Student: A cysteine sits in a loop at this site, among the helices of a bacterial SUF system NifU family Fe-S cluster assembly protein. What should a minibinder offer such a surface?

Target: MTNELMMLYQQLIVDHGKNPRNFGCMPDCSHHQEGHNPVCGDELTLYLSIKSNLIEDAMFSGKGCAISMASASLMTSAIKGHTVEYANELFQSFHQLMLEEEAPELDLGKIAVLSGVKKFPTRIKCATLGWHALKNILENKNEVAKTE

Starting binder: SRVIREFRELLRAARAGFKELDPDERDIVRFFLRSLAELITDELKEGELNPGILEDFIDMIEEVFSDKLSEKDRRVFEERARKFKRALREAAQ

Tutor: All the structures and outcomes here are computed, with nothing measured. Swaps always name binder residues, and the partners they touch belong to the target. The binder begins with its second and third helices against the site, which includes that cysteine, C65.

Student: The first trial pairs E43Q with E63L. What do those glutamates hold?

Tutor: E43 forms a salt bridge with K18. E63 lies against F120, hydrogen-bonds to T122 and pairs with R123. The variant ranks far worse, with no reliable pose. Losing both charges may matter, but their effects can't be separated.

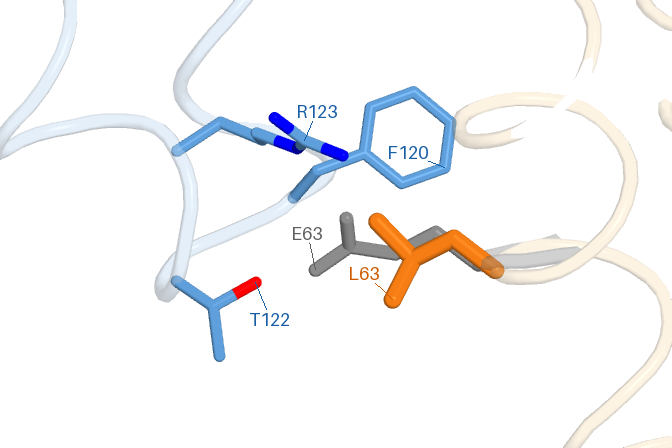
E63L near target F120, T122 and R123, with the old side chain gray, the new one orange and target residues blue. In every panel, a dashed line is a polar contact in that particular model; some don't hold up in repeat predictions, and the text doesn't count them.

Student: What about I28R, F57R, D59E and E63D together?

Tutor: I28 touches T2 and L5, F57 meets Y9, D59 grazes R123, and E63 has its three partners. Predicted binding is much weaker, and the placement is uncertain. Arginines may suit those hydrophobic contacts poorly.

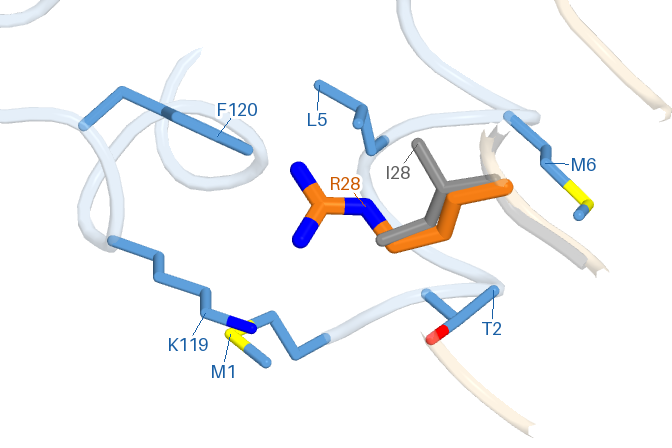
I28R overlaid on the earlier pose, near target T2, L5 and M6.

Student: And E43D, I53E, D56Y and F57W?

Tutor: E43 pairs with K18, I53 rests on G17 and K18, D56 on C65 and A66, and F57 on Y9. This is a far poorer predicted binder, lacking a dependable pose. Added charge or bulk could be responsible.

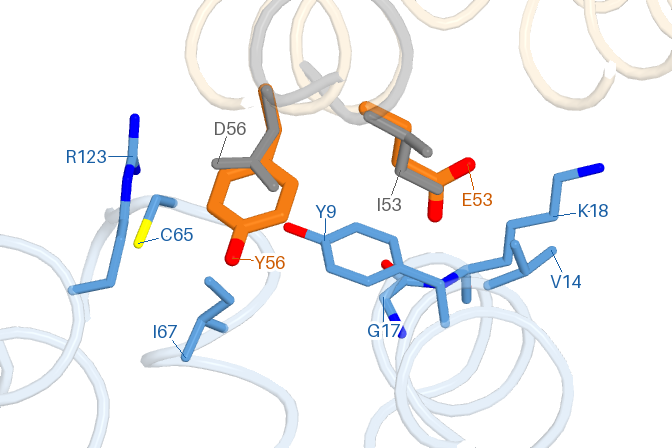
D56Y and I53E overlaid on the earlier pose, near target G17, K18 and C65.

Student: What does M60E do alone?

Tutor: M60 nestles against L5, F120 and R123. The swap ranks far worse and leaves the complex unresolved. Even with R123 nearby, a carboxylate probably pays too much to shed water in this greasy spot.

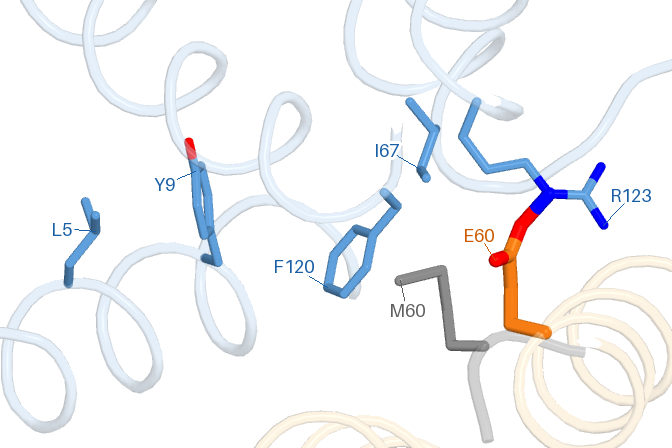
M60E near target L5, F120 and R123.

Student: How about F31V with E63L?

Tutor: F31 covers M6, Y9 and Q10, while E63 meets F120, T122 and R123. The pair is expected to be a much weaker binder, and no clear pose emerges. Valine offers less surface and leucine cannot hydrogen-bond through its side chain, so either might contribute.

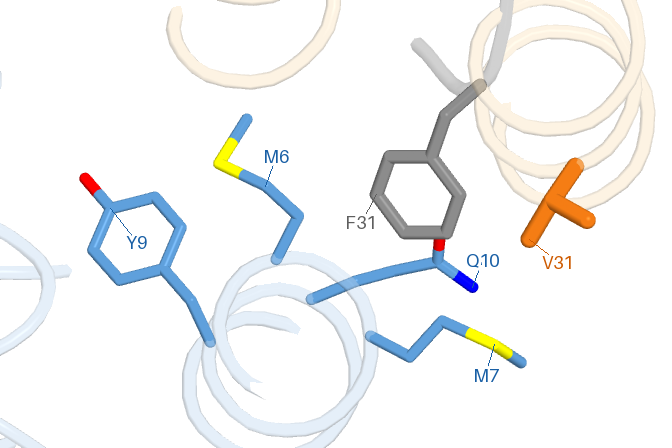
F31V near target M6, Y9 and Q10.

Student: Suppose we combine I28M, F31Y, L39D and F57V.

Tutor: The old residues line one target helix: I28 at T2 and L5, F31 at M6, Y9 and Q10, L39 at V14, and F57 at Y9. The combination ranks far worse, without a trustworthy pose. Aspartate facing V14 is one suspect among several.

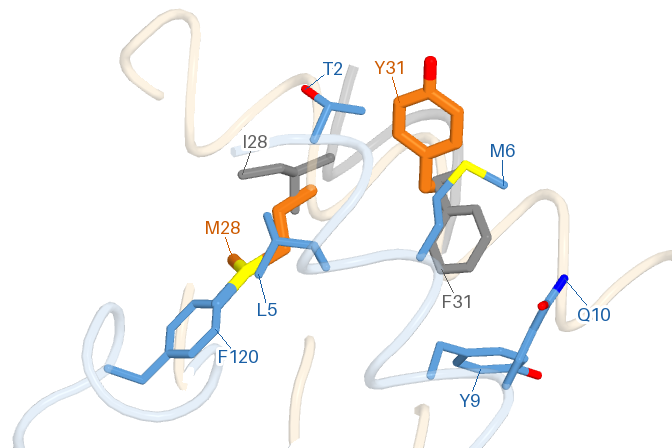
F31Y and I28M near target T2, L5, M6, Y9 and Q10.

Student: What happens with M60V?

Tutor: It replaces the methionine touching L5, F120 and R123 with a shorter hydrophobe. Predicted binding is far weaker, with no settled placement. Methionine's reach and flexibility seem to matter as well as its greasiness.

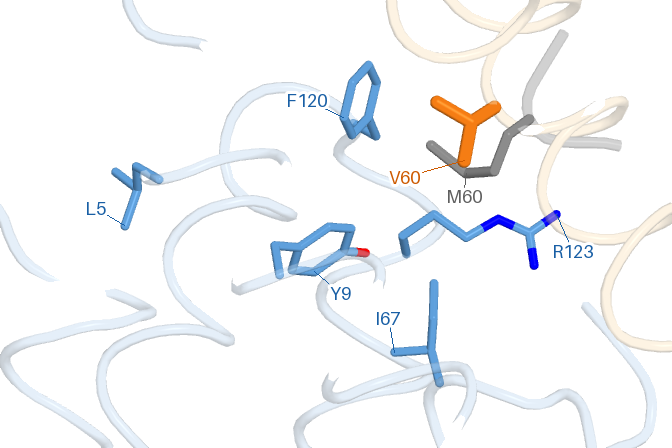
M60V near target L5, F120 and R123.

Student: And E63F by itself?

Tutor: E63 touches F120 and makes polar bonds to T122 and R123. The variant ranks far worse and has no convincing pose. A ring apparently cannot stand in for those bonds, even beside another aromatic.

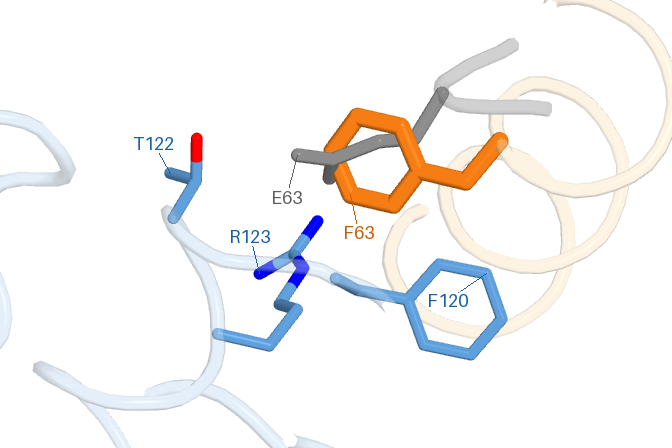
E63F near target F120, T122 and R123.

Student: What about I53V?

Tutor: I53 rests on G17 and K18. The swap gives a better predicted binder and becomes the current lead. V53 touches V14 and G17. Glycine has no side chain, so a smaller partner may let the helices sit more comfortably together.

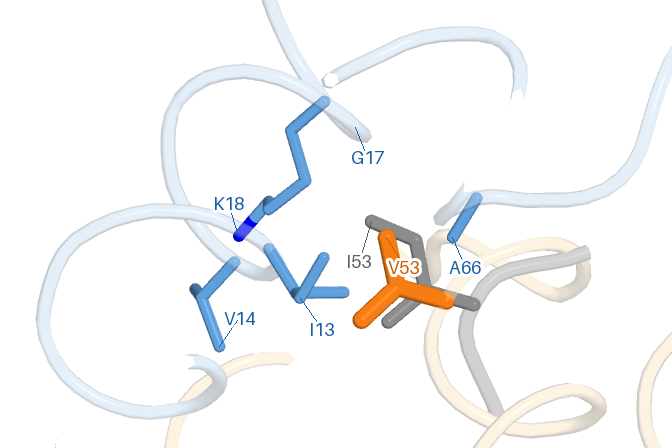
I53V near target V14, G17 and K18.

Student: On that lead, how do D24T, I28L, F57I and M60V fare?

Tutor: D24 brushes T2, and I28 now only brushes T2 and L5. F57 meets Y9 and V14, and M60 meets L5, Y9, F120 and R123. Predicted binding is much weaker, with the pose in doubt. M60V could suffice, given its earlier result alone.

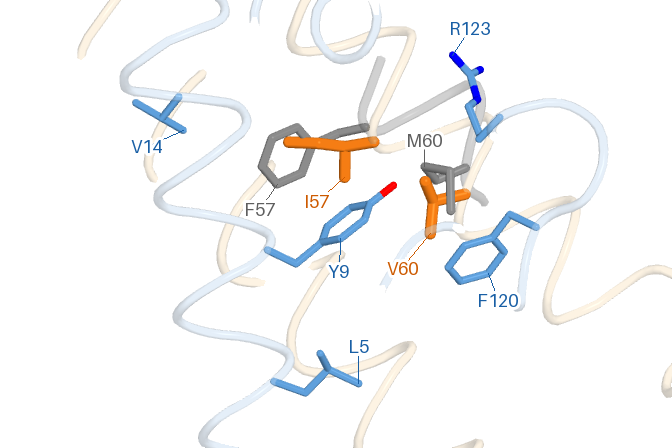
M60V and F57I near target Y9, V14 and F120.

Student: And two aromatics, M60Y and E63F?

Tutor: M60 and E63 share F120 and R123, among their other partners. This ranks far worse, with no credible placement. Two rigid rings may crowd the patch while giving up the glutamate's polar bonds.

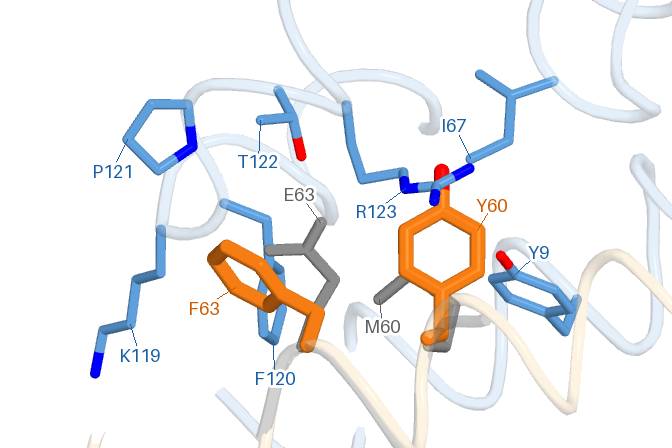
M60Y and E63F overlaid on the earlier pose, near target F120, T122 and R123.

Student: What of F57W with E63K?

Tutor: F57 lies on Y9 and V14, and E63 still engages F120, T122 and R123. The variant is a poorer predicted binder. It docks differently, with W57 on I67 and K63 lacking a lasting partner. Repulsion from R123 or tryptophan's bulk could drive the shift.

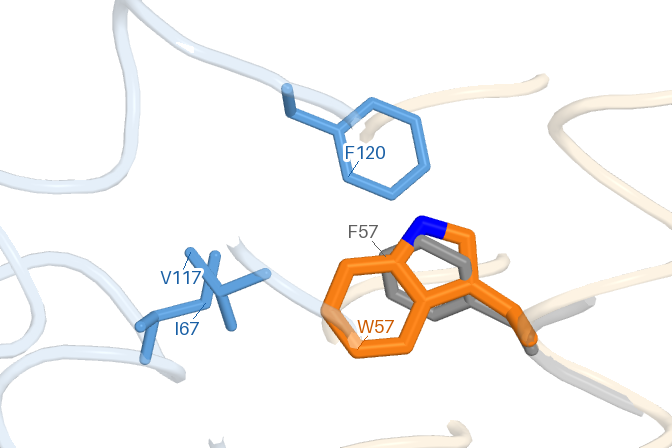
F57W with the old binder laid onto the new pose, near target I67, V117 and F120.

Student: What do E43D and V64I do?

Tutor: E43 pairs with K18, and V64 touches F120. Predicted binding is stronger, so both enter the current lead. D43 and I64 keep those partners, while binder I28 gains M6 and binder F31 loses Y9. Isoleucine may cover the ring more fully, though neither swap is tested alone.

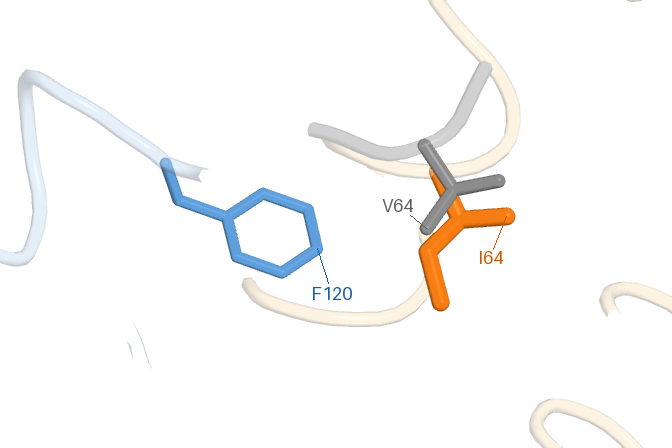
V64I beside target F120.

Student: Then N50H with M60E?

Tutor: N50, in a binder loop, leans on K18, and M60 sits among L5, Y9, F120 and R123. The pair ranks far worse and yields no firm pose. That echoes M60E alone, so it says little about histidine.

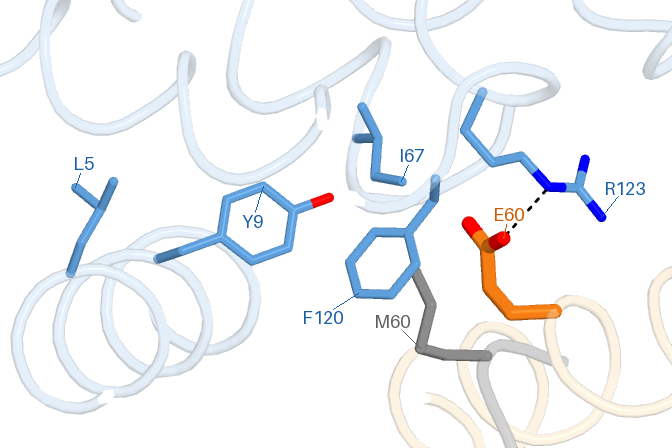
M60E near target L5, Y9, F120 and R123.

Student: How about T41R, N50H, G52N and K83R?

Tutor: T41 and K83 have no consistent partners, N50 touches K18, and G52 skims A66. This is expected to be a stronger binder, and all four swaps carry forward. H50 stays on K18, N52 hydrogen-bonds to the G17 backbone, and neither arginine holds the target. Binder V53 picks up contact with V14, while binder E63 loses its R123 salt bridge. The new hydrogen bond may help, but the credit can't be assigned.

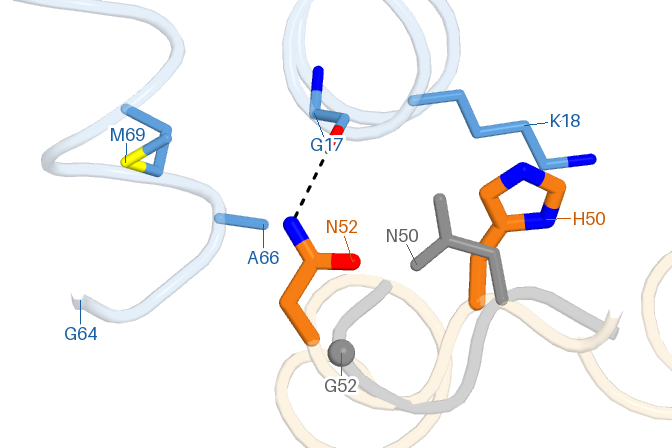
G52N and N50H near target G17, K18 and A66.

Student: What about F31L and D56I?

Tutor: F31 now touches M6 and Q10. D56 hydrogen-bonds to Y9, contacts A66 and I67, and pairs with R123. The variant ranks better and becomes the current lead. L31 meets M6 and M7, and I56 meets C65, I67 and R123.

Elsewhere, binder I28 gains K119, F32 trades L5 for F120, and S35 hydrogen-bonds to Q10. Binder N52 loses its backbone bond and F57 leaves Y9. Hydrophobic repacking may outweigh the lost polar bonds.

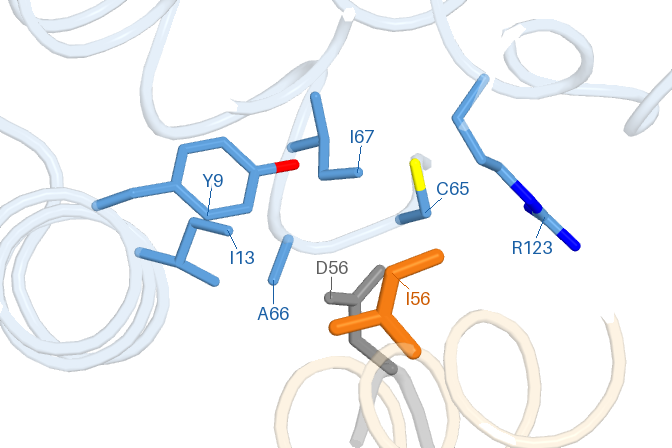
D56I near target Y9, C65, I67 and R123.

Student: And S35T with I56T?

Tutor: S35 touches and hydrogen-bonds to Q10, and I56 lies on C65, I67 and R123. Predicted binding is stronger, and both swaps are kept. T35 preserves the Q10 contacts. T56 rests on A66 and I67 and hydrogen-bonds to the A66 backbone, while binder M60 gains I67. Threonine's methyl and hydroxyl plausibly suit these partly polar spots, though the swaps aren't separated.

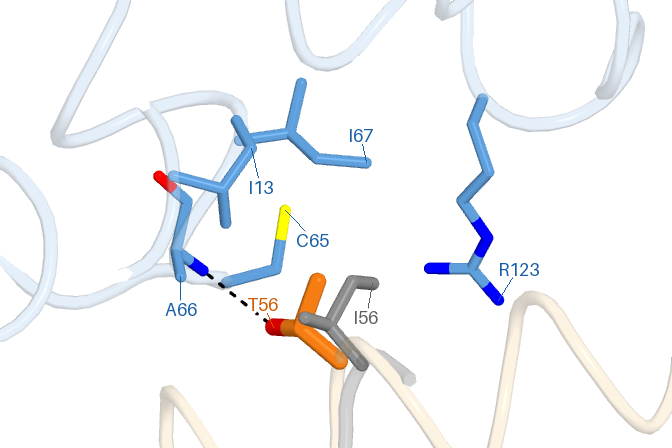
I56T near target C65, A66, I67 and R123.

Student: Which design comes out best overall?

Tutor: That last one, which ranks far better than the start and has a confidently predicted interface. It carries F31L, S35T, T41R, E43D, N50H, G52N, I53V, D56T, V64I and K83R.

Final binder: SRVIREFRELLRAARAGFKELDPDERDIVRLFLRTLAELIRDDLKEGELHPNVLETFIDMIEEIFSDKLSEKDRRVFEERARRFKRALREAAQ

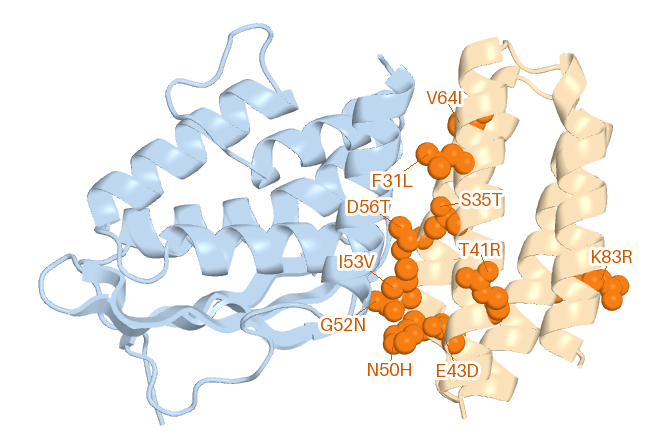
The final complex, with the target pale blue, the binder pale orange and side chains changed from the start as orange spheres.

Student: So what does this target want from a binder?

Tutor: The predictions favor hydrophobic cover for target F120, from binder F32, I64 and a flexible M60 that also reaches Y9 and I67. Beside them, binder E63 hydrogen-bonds to T122 and D59 pairs with R123.

Along the target's first helix, they favor binder I28 and L31 at M6, L39 and F57 at V14, a small V53 over G17, and an acid at binder position 43 for K18. Threonines at binder positions 35 and 56 supply hydrogen bonds to Q10 and the A66 backbone.

The clearest things to avoid are a charged or short branched residue at binder position 60 and an aromatic at 63. Replacing binder F57 also fares poorly, but only ever alongside other swaps, so that warning is less certain.